The target was a phage tail assembly protein from Acinetobacter, possibly a single domain of it.

Target sequence: MSIKDLNQENEQKFETPYSLQLIAPVDGPDGGKISHINLQEPTIAEIEVLTTNTQKFNSIKAFQIMLANHSELDVPTIKKIGARDFSAIQKYYDYFFGD

Starting nanobody, numbered sequentially along the chain: QVQLQESGGGLVQAGGSLRLSCAASGSTSSILSMGWYRQAPGKEREQVAGIFRSGSTNYADSVKGRFTISRDNDTVYLQMNSLKPEDTAVYYCAAVVLLRGSGGLADQYWGQGTQVTVSS

Folding the sequences together gives this model.
Amino acid sequence: MSIKDLNQENEQKFETPYSLQLIAPVDGPDGGKISHINLQEPTIAEIEVLTTNTQKFNSIKAFQIMLANHSELDVPTIKKIGARDFSAIQKYYDYFFGD
Amino acid sequence: QVQLQESGGGLVQAGGSLRLSCAASGSTSSILSMGWYRQAPGKEREQVAGIFRSGSTNYADSVKGRFTISRDNDTVYLQMNSLKPEDTAVYYCAAVVLLRGSGGLADQYWGQGTQVTVSS
Repeated sequence: MSIKDLNQENEQKFETPYSLQLIAPVDGPDGGKISHINLQEPTIAEIEVLTTNTQKFNSIKAFQIMLANHSELDVPTIKKIGARDFSAIQKYYDYFFGD
Repeated sequence: QVQLQESGGGLVQAGGSLRLSCAASGSTSSILSMGWYRQAPGKEREQVAGIFRSGSTNYADSVKGRFTISRDNDTVYLQMNSLKPEDTAVYYCAAVVLLRGSGGLADQYWGQGTQVTVSS
């Protein structure tokens, strides 16, 4: 895998903030390429907003809104992220939402 | 994953009180919030009260000061005081439950509902 993934074997804490390099850069709103996406540990308040947005919209929209805020990108740009990159993003956040 | 069982509904005179309970079972460690919604005949379902895992609460304006949500382990309660005929509805327990391994995606689960009828 060419994308820099978080190491799953070493009980290491995930860094926050974290700049994830995308396997497939995406076009930003100004036509420039986005090659990295900033990820962050959610705060308790952000988890409550995520929960409220899940109730208001749906779970995918709620997650996209949180990711857009953390990355300082808009939701349309977030929607262009490829599936392998999205999987890496999910693994990053899953650390914080686990038991 | 998560099952929700409501109880405590019934018929009560205006000005009276009822206490609803909702017991969660299954993957309850994945619950991010629990709460109550209600639906009166011919109306859309509306949120009444919610409680986050953190303990933070929220209420619809129409019930503030009269209803209190609380939690004891995996059971949430709705204490409904000073009931009005307008509170007549089917009350549904709901939970937002994290989908494990999804990176923060969640679903909303519903109970079967319990009828509350407030007579004048």

All structures and outcomes here were computed with a structural model and remain plausible but untested predictions.

The first mutant changed the binder's L to S at position 32 and S to T at position 102, and was predicted to impair binding severely. L32 in CDR1 had only grazed target T51, while the backbone of S102 in CDR3 had hydrogen-bonded to target Q90. The mutant could not be placed reliably on the target, so the starting sequence remained the working design.

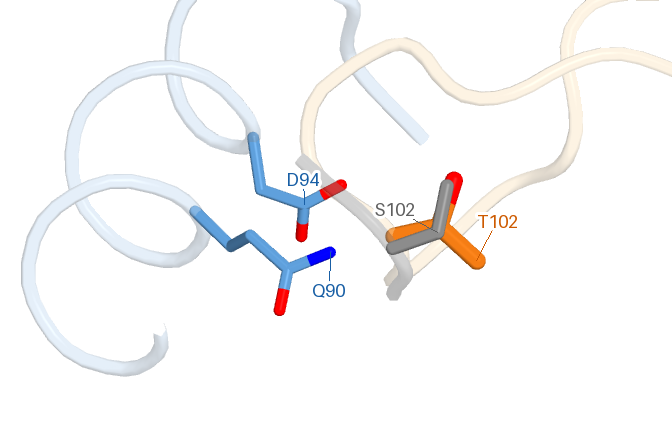
S to T at position 102 is shown near target Q90 and D94, with the old side chain gray, the new one orange and target residues blue. Only one of the repeated predictions is pictured each time, with dashes for its possible hydrogen bonds; the text goes by what most predictions agree on, which may be fewer bonds.

G to R at position 103 with G to A at position 104 was expected to reduce affinity sharply. In CDR3, G103 had lain lightly against target F63, Q90, Y93, D94 and F97, and G104 against L50 and F97. Glycine fits tight spaces and unusual backbone angles, so adding side chains may explain why no clear binding mode emerged.

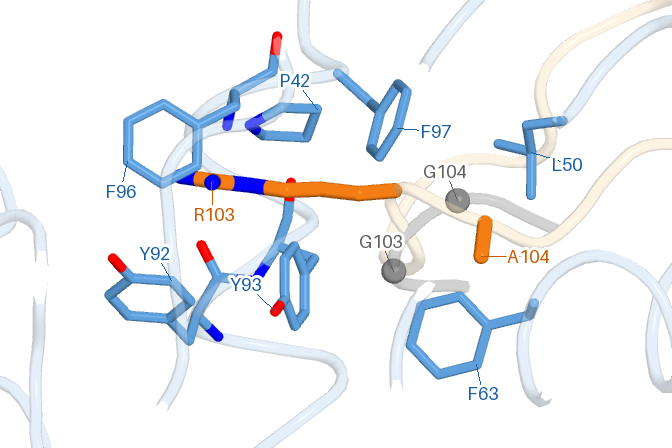
The mutations at positions 103 and 104 are overlaid on the earlier pose near target L50, F63, Y93 and F97.

Pairing G to T at position 101 with G to Q at position 103 was computed to be highly unfavorable. The backbone of G101 had hydrogen-bonded to target D94. Threonine can make the same bond, but its branched side chain restricts the backbone, and either lost glycine could have left the placement uncertain.

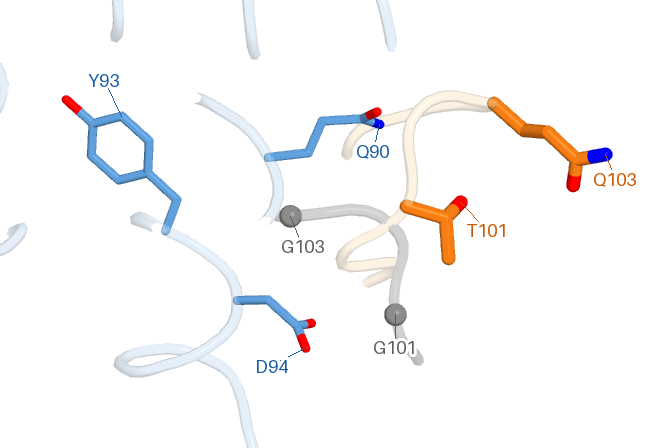
The mutations at positions 101 and 103 are overlaid on the earlier pose near target Q90, Y93 and D94.

L to V at position 98 and A to Y at position 106 were together predicted to impair binding greatly. Binder L98 had rested on target F97, and the backbone of A106 had bonded to target S59. No dependable complex formed, perhaps because valine reached less far or because tyrosine was too bulky.

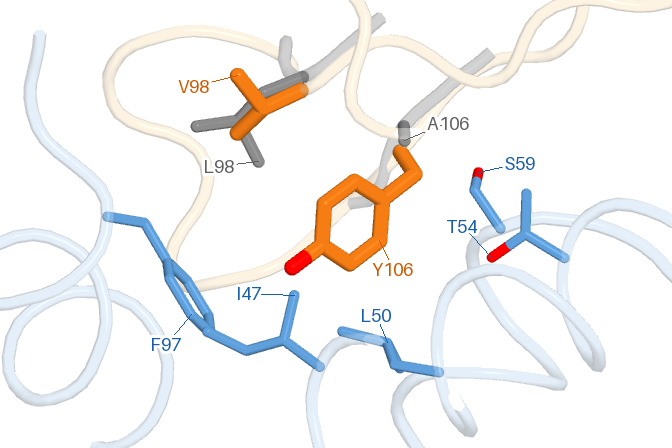
The mutations at positions 98 and 106 appear with target L50, T54, S59 and F97.

For G to Y at position 103 with G to S at position 104, the expected loss of affinity was large. An aromatic ring might seem suited to target Y93 and F97, but the light contacts of the glycines gave way to an unresolved pose. Close approach may have mattered more than added surface.

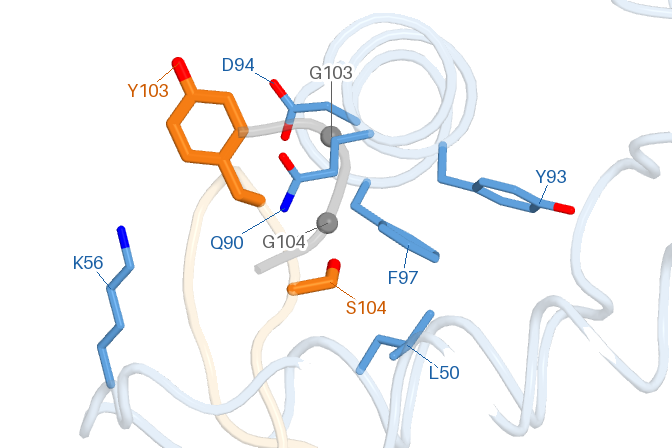
The mutations at positions 103 and 104 appear with target L50, Q90, Y93 and F97.

S to D at position 54 plus G to R at position 104 was computed to be very unfavorable, with no trustworthy pose. S54 in CDR2 had hydrogen-bonded to target E48, which aspartate would tend to repel. Arginine also put a long, charged side chain where glycine had skimmed the target's nonpolar L50 and F97.

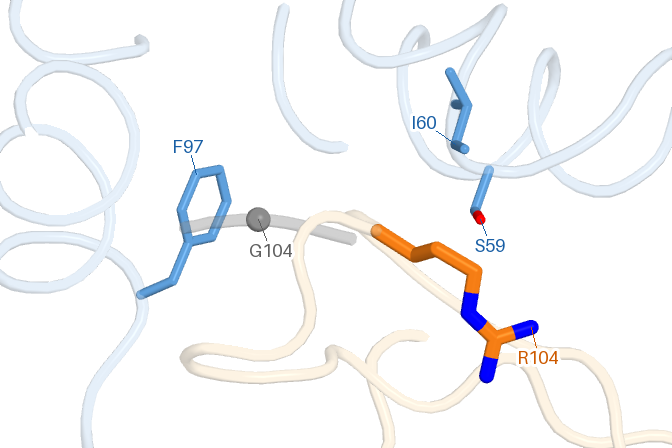
G to R at position 104 is overlaid on the earlier pose near target S59, I60 and F97.

The next mutant carried S to L at position 54 and L to F at position 98, and was predicted to impair binding badly. Leucine lacked the hydroxyl that had bonded to target E48, and phenylalanine altered the shape meeting target F97. Without a settled pose, the two effects could not be separated.

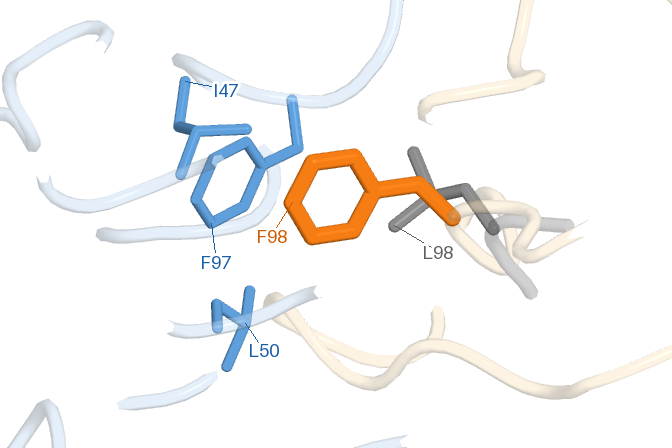
L to F at position 98 appears with target I47, L50 and F97.

R to K at position 100 with G to Y at position 103 was expected to reduce affinity steeply. Binder R100 had formed a salt bridge with target D99. Lysine preserved the charge, which made the ring at position 103 the likelier reason that the model could not position the binder, although neither mutation was tested alone.

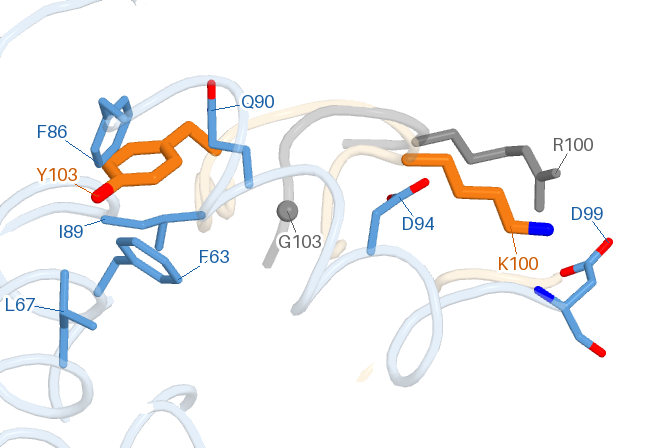
The mutations at positions 100 and 103 are overlaid on the earlier pose near target F63, Q90, D94 and D99.

G to S at position 103 and G to R at position 104 were computed to be strongly unfavorable as a pair. Even with a small residue at 103, the loop's approach to target Y93 and F97 was not reliably recovered, possibly because of the accompanying arginine.

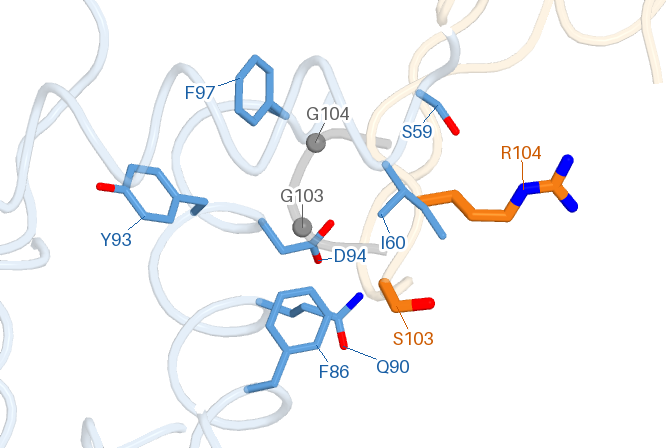
The mutations at positions 103 and 104 are overlaid on the earlier pose near target S59, I60, Y93 and F97.

With L to I at position 32 and S to W at position 102, predicted binding was heavily impaired and the pose became doubtful. The first mutation was conservative, at a marginal contact with target T51. The second placed a large ring where the backbone had bonded to target Q90, and may have crowded the loop.

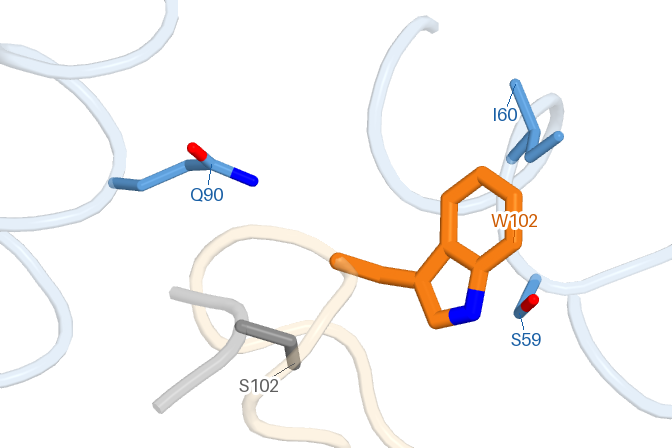
S to W at position 102 appears with target S59, I60 and Q90.

S to L at position 102 with G to L at position 103 was expected to reduce affinity markedly. The original residues had brought the backbone close to target Q90 and D94. Leucines offered these polar groups only nonpolar bulk, which may be why no convincing complex appeared.

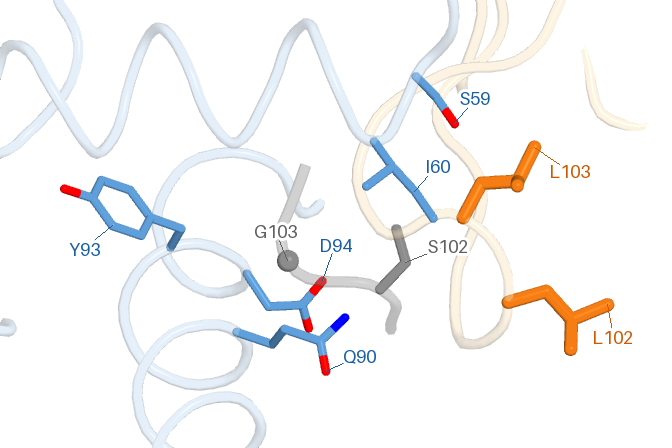
The leucines at positions 102 and 103 are overlaid on the earlier pose near target Q90, Y93 and D94.

F to Y at position 52 together with Q to D at position 108 was computed to be deeply unfavorable. F52 in CDR2 had leaned on target E48 and T51, and Q108 in CDR3 on target Q55. The mutant gained a hydroxyl and a negative charge, but these contacts did not explain why its pose became so uncertain.

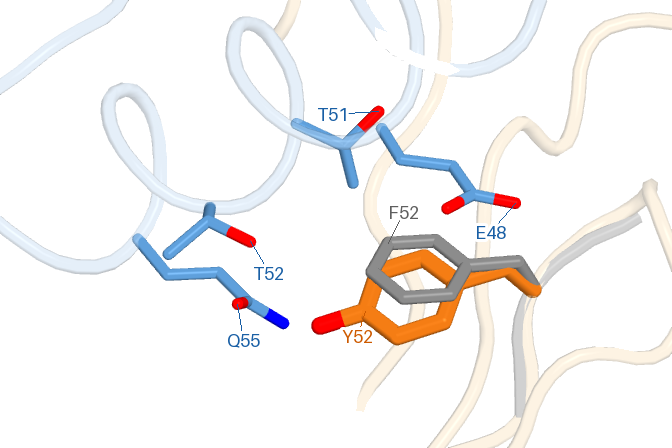
F to Y at position 52 is overlaid on the earlier pose near target E48, T51, T52 and Q55.

L to R at position 99 with A to P at position 106 was predicted to improve binding, and this mutant became the working design. L99 had made no lasting contact, whereas R99 brushed target D94, G98 and D99, bringing positive charge to an acidic region. P106 traded alanine's backbone bond to target S59 for packing against L50, T54 and S59, and its ring may have stiffened the loop. Elsewhere, binder Y37 met target Q55 and R100 bonded to the backbone of target F97, while V96 lost touch with target T54. Either mutation could have supplied the gain.

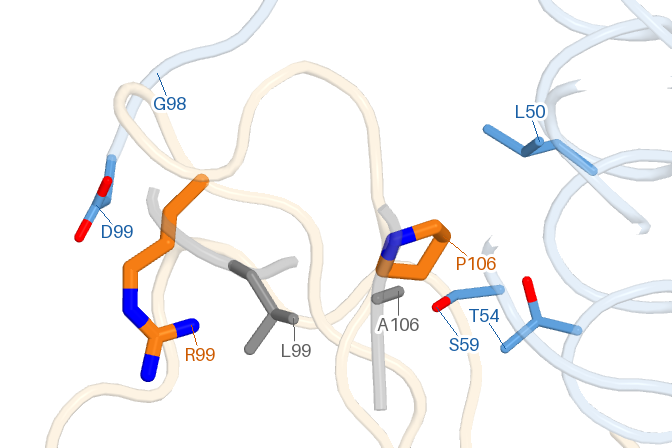
The mutations at positions 99 and 106 appear with target L50, T54, S59, G98 and D99.

On this new background, F to Y at position 52 and R to S at position 100 were expected to reduce affinity drastically. F52 had contacted target E48, and R100 had both lain against target F97 and bonded to its backbone. Serine was probably too short for that role, though Y52 had now twice accompanied an unreliable pose.

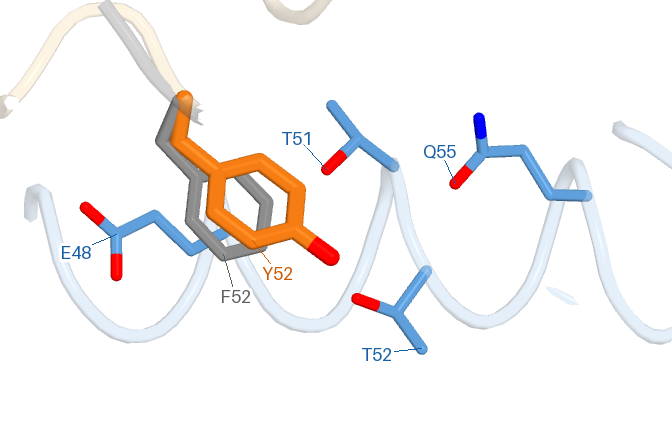
F to Y at position 52 is overlaid on the earlier pose beside target E48, T51, T52 and Q55.

G to S at position 101 plus L to P at position 105 was computed to be severely unfavorable. G101 had bonded through its backbone to target D94, and L105 had nestled against target S59, I60 and F63. Proline lacked leucine's reach, and both mutations constrained the backbone, possibly explaining the undefined pose.

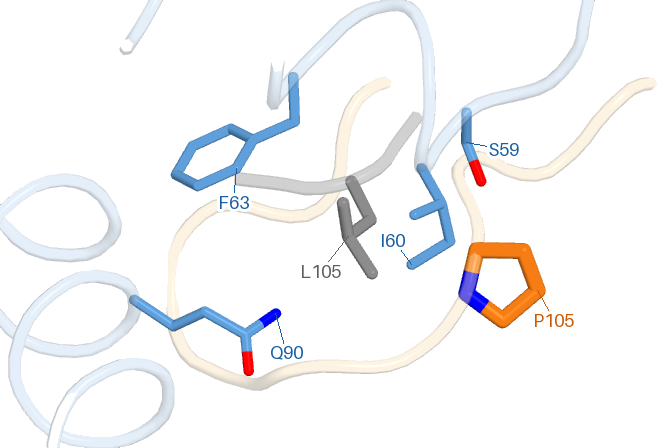
L to P at position 105 is overlaid on the earlier pose near target S59, I60 and F63.

S to L at position 102 with L to R at position 105 was predicted to impair binding greatly, leaving no credible placement. In the working design, the backbone of S102 had bonded to target D94. Leucine added bulk there, while arginine brought charge to the largely nonpolar patch at target I60 and F63.

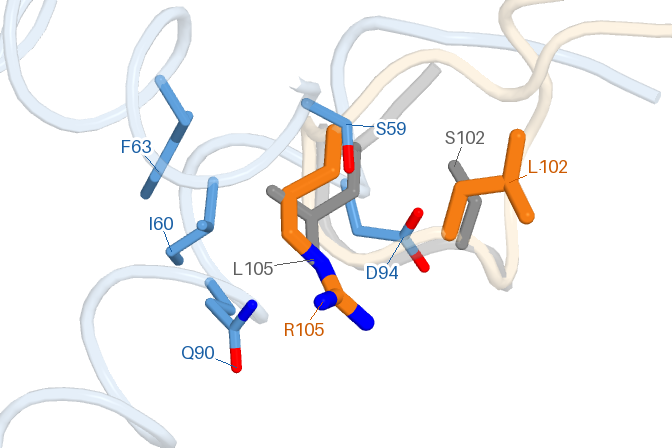
The mutations at positions 102 and 105 appear with target I60, F63, Q90 and D94.

L to G at position 98 and G to P at position 103 brought a large expected drop in affinity and an indeterminate pose. The first removed the side chain resting on target F97. The second removed the backbone NH of G103, a residue that by then hydrogen-bonded to target Q90 and D94.

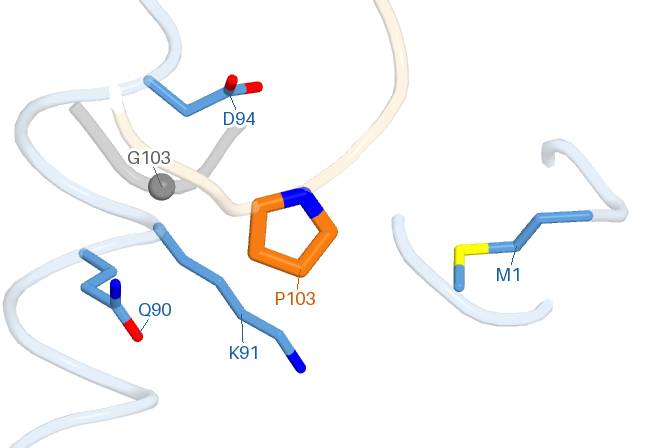
G to P at position 103 appears with target Q90, K91 and D94.

F to N at position 52 with V to H at position 96 was computed to be unfavorable, though less so. N52 exchanged packing against target E48 for hydrogen bonds to T51 and T52, and H96 lay against target T54 and Q55, where valine had met T51 and Q55. Target Q55 gained binder S33, Q47 and N58 as partners but lost its bond to Y37 and its contact with Q108. The new polar contacts apparently did not repay the lost packing, and the working design stayed unchanged.

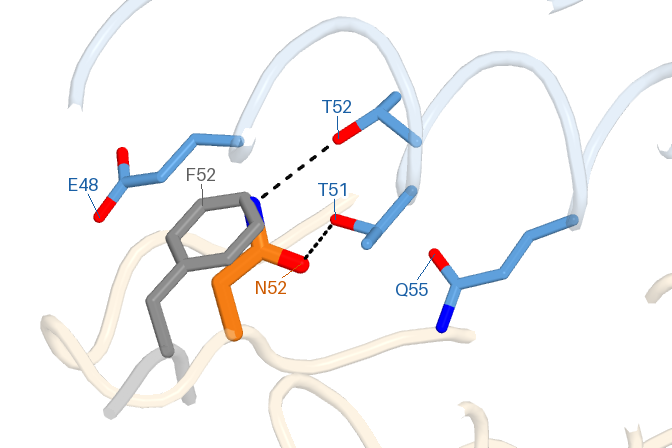
F to N at position 52 appears with target E48, T51, T52 and Q55.

N to I at position 58 with A to D at position 94 was expected to enhance affinity, and both mutations were kept. Position 58 in CDR2 made no steady contact before or after. At the base of CDR3, where alanine had made none either, the binder's new D94 hydrogen-bonded to target Q55, whose amide suits a carboxylate partner. Binder Y37 and Q108 lost contact with Q55, while F52 gained target T52. The new bond was a plausible cause, but it was not isolated from I58.

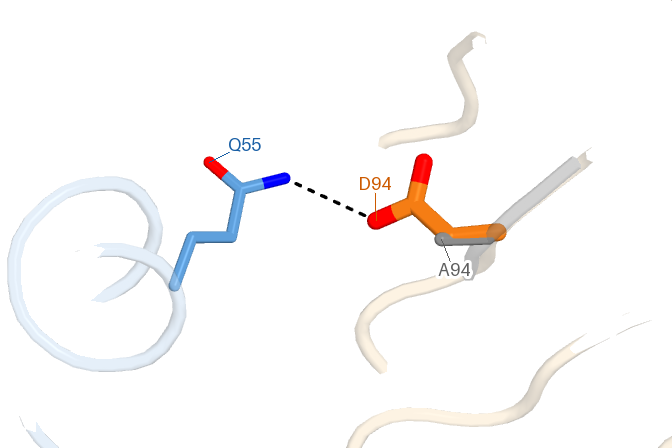
A to D at binder position 94 appears with target Q55.

This mutant, carrying I58, D94, R99 and P106, was the best overall. It was predicted to bind far better than the start, with moderate confidence in the modelled interface.

Final sequence: QVQLQESGGGLVQAGGSLRLSCAASGSTSSILSMGWYRQAPGKEREQVAGIFRSGSTIYADSVKGRFTISRDNDTVYLQMNSLKPEDTAVYYCDAVVLRRGSGGLPDQYWGQGTQVTVSS

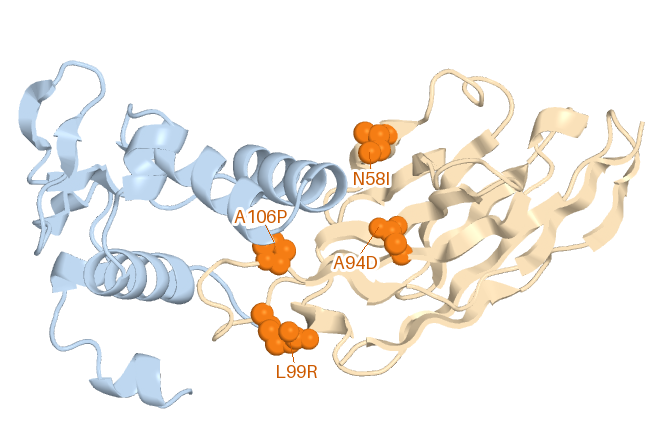
The final complex shows the target in pale blue, the binder in pale orange and the mutated side chains as orange spheres.

The predictions favored a compact CDR3 that bonded through its backbone to target Q90 and D94, with the binder's G101, S102, G103 and G104 left intact. Around it they favored nonpolar side chains: binder L98 against target F97, L105 against I60 and F63, P106 against L50 and T54, and V96 against T51 and Q55. Target E48 was served by the ring of binder F52 and the hydroxyl of S54, and target Q55 by the binder's aspartate at 94. The best design also had arginines at 99 and 100 near the target's acidic C-terminus.

The changes to avoid were added bulk at binder positions 101 to 104, proline or charge at 105, and replacement of F52, S54, L98 or R100. Because every mutant carried two mutations, these preferences remained inferences from pairs.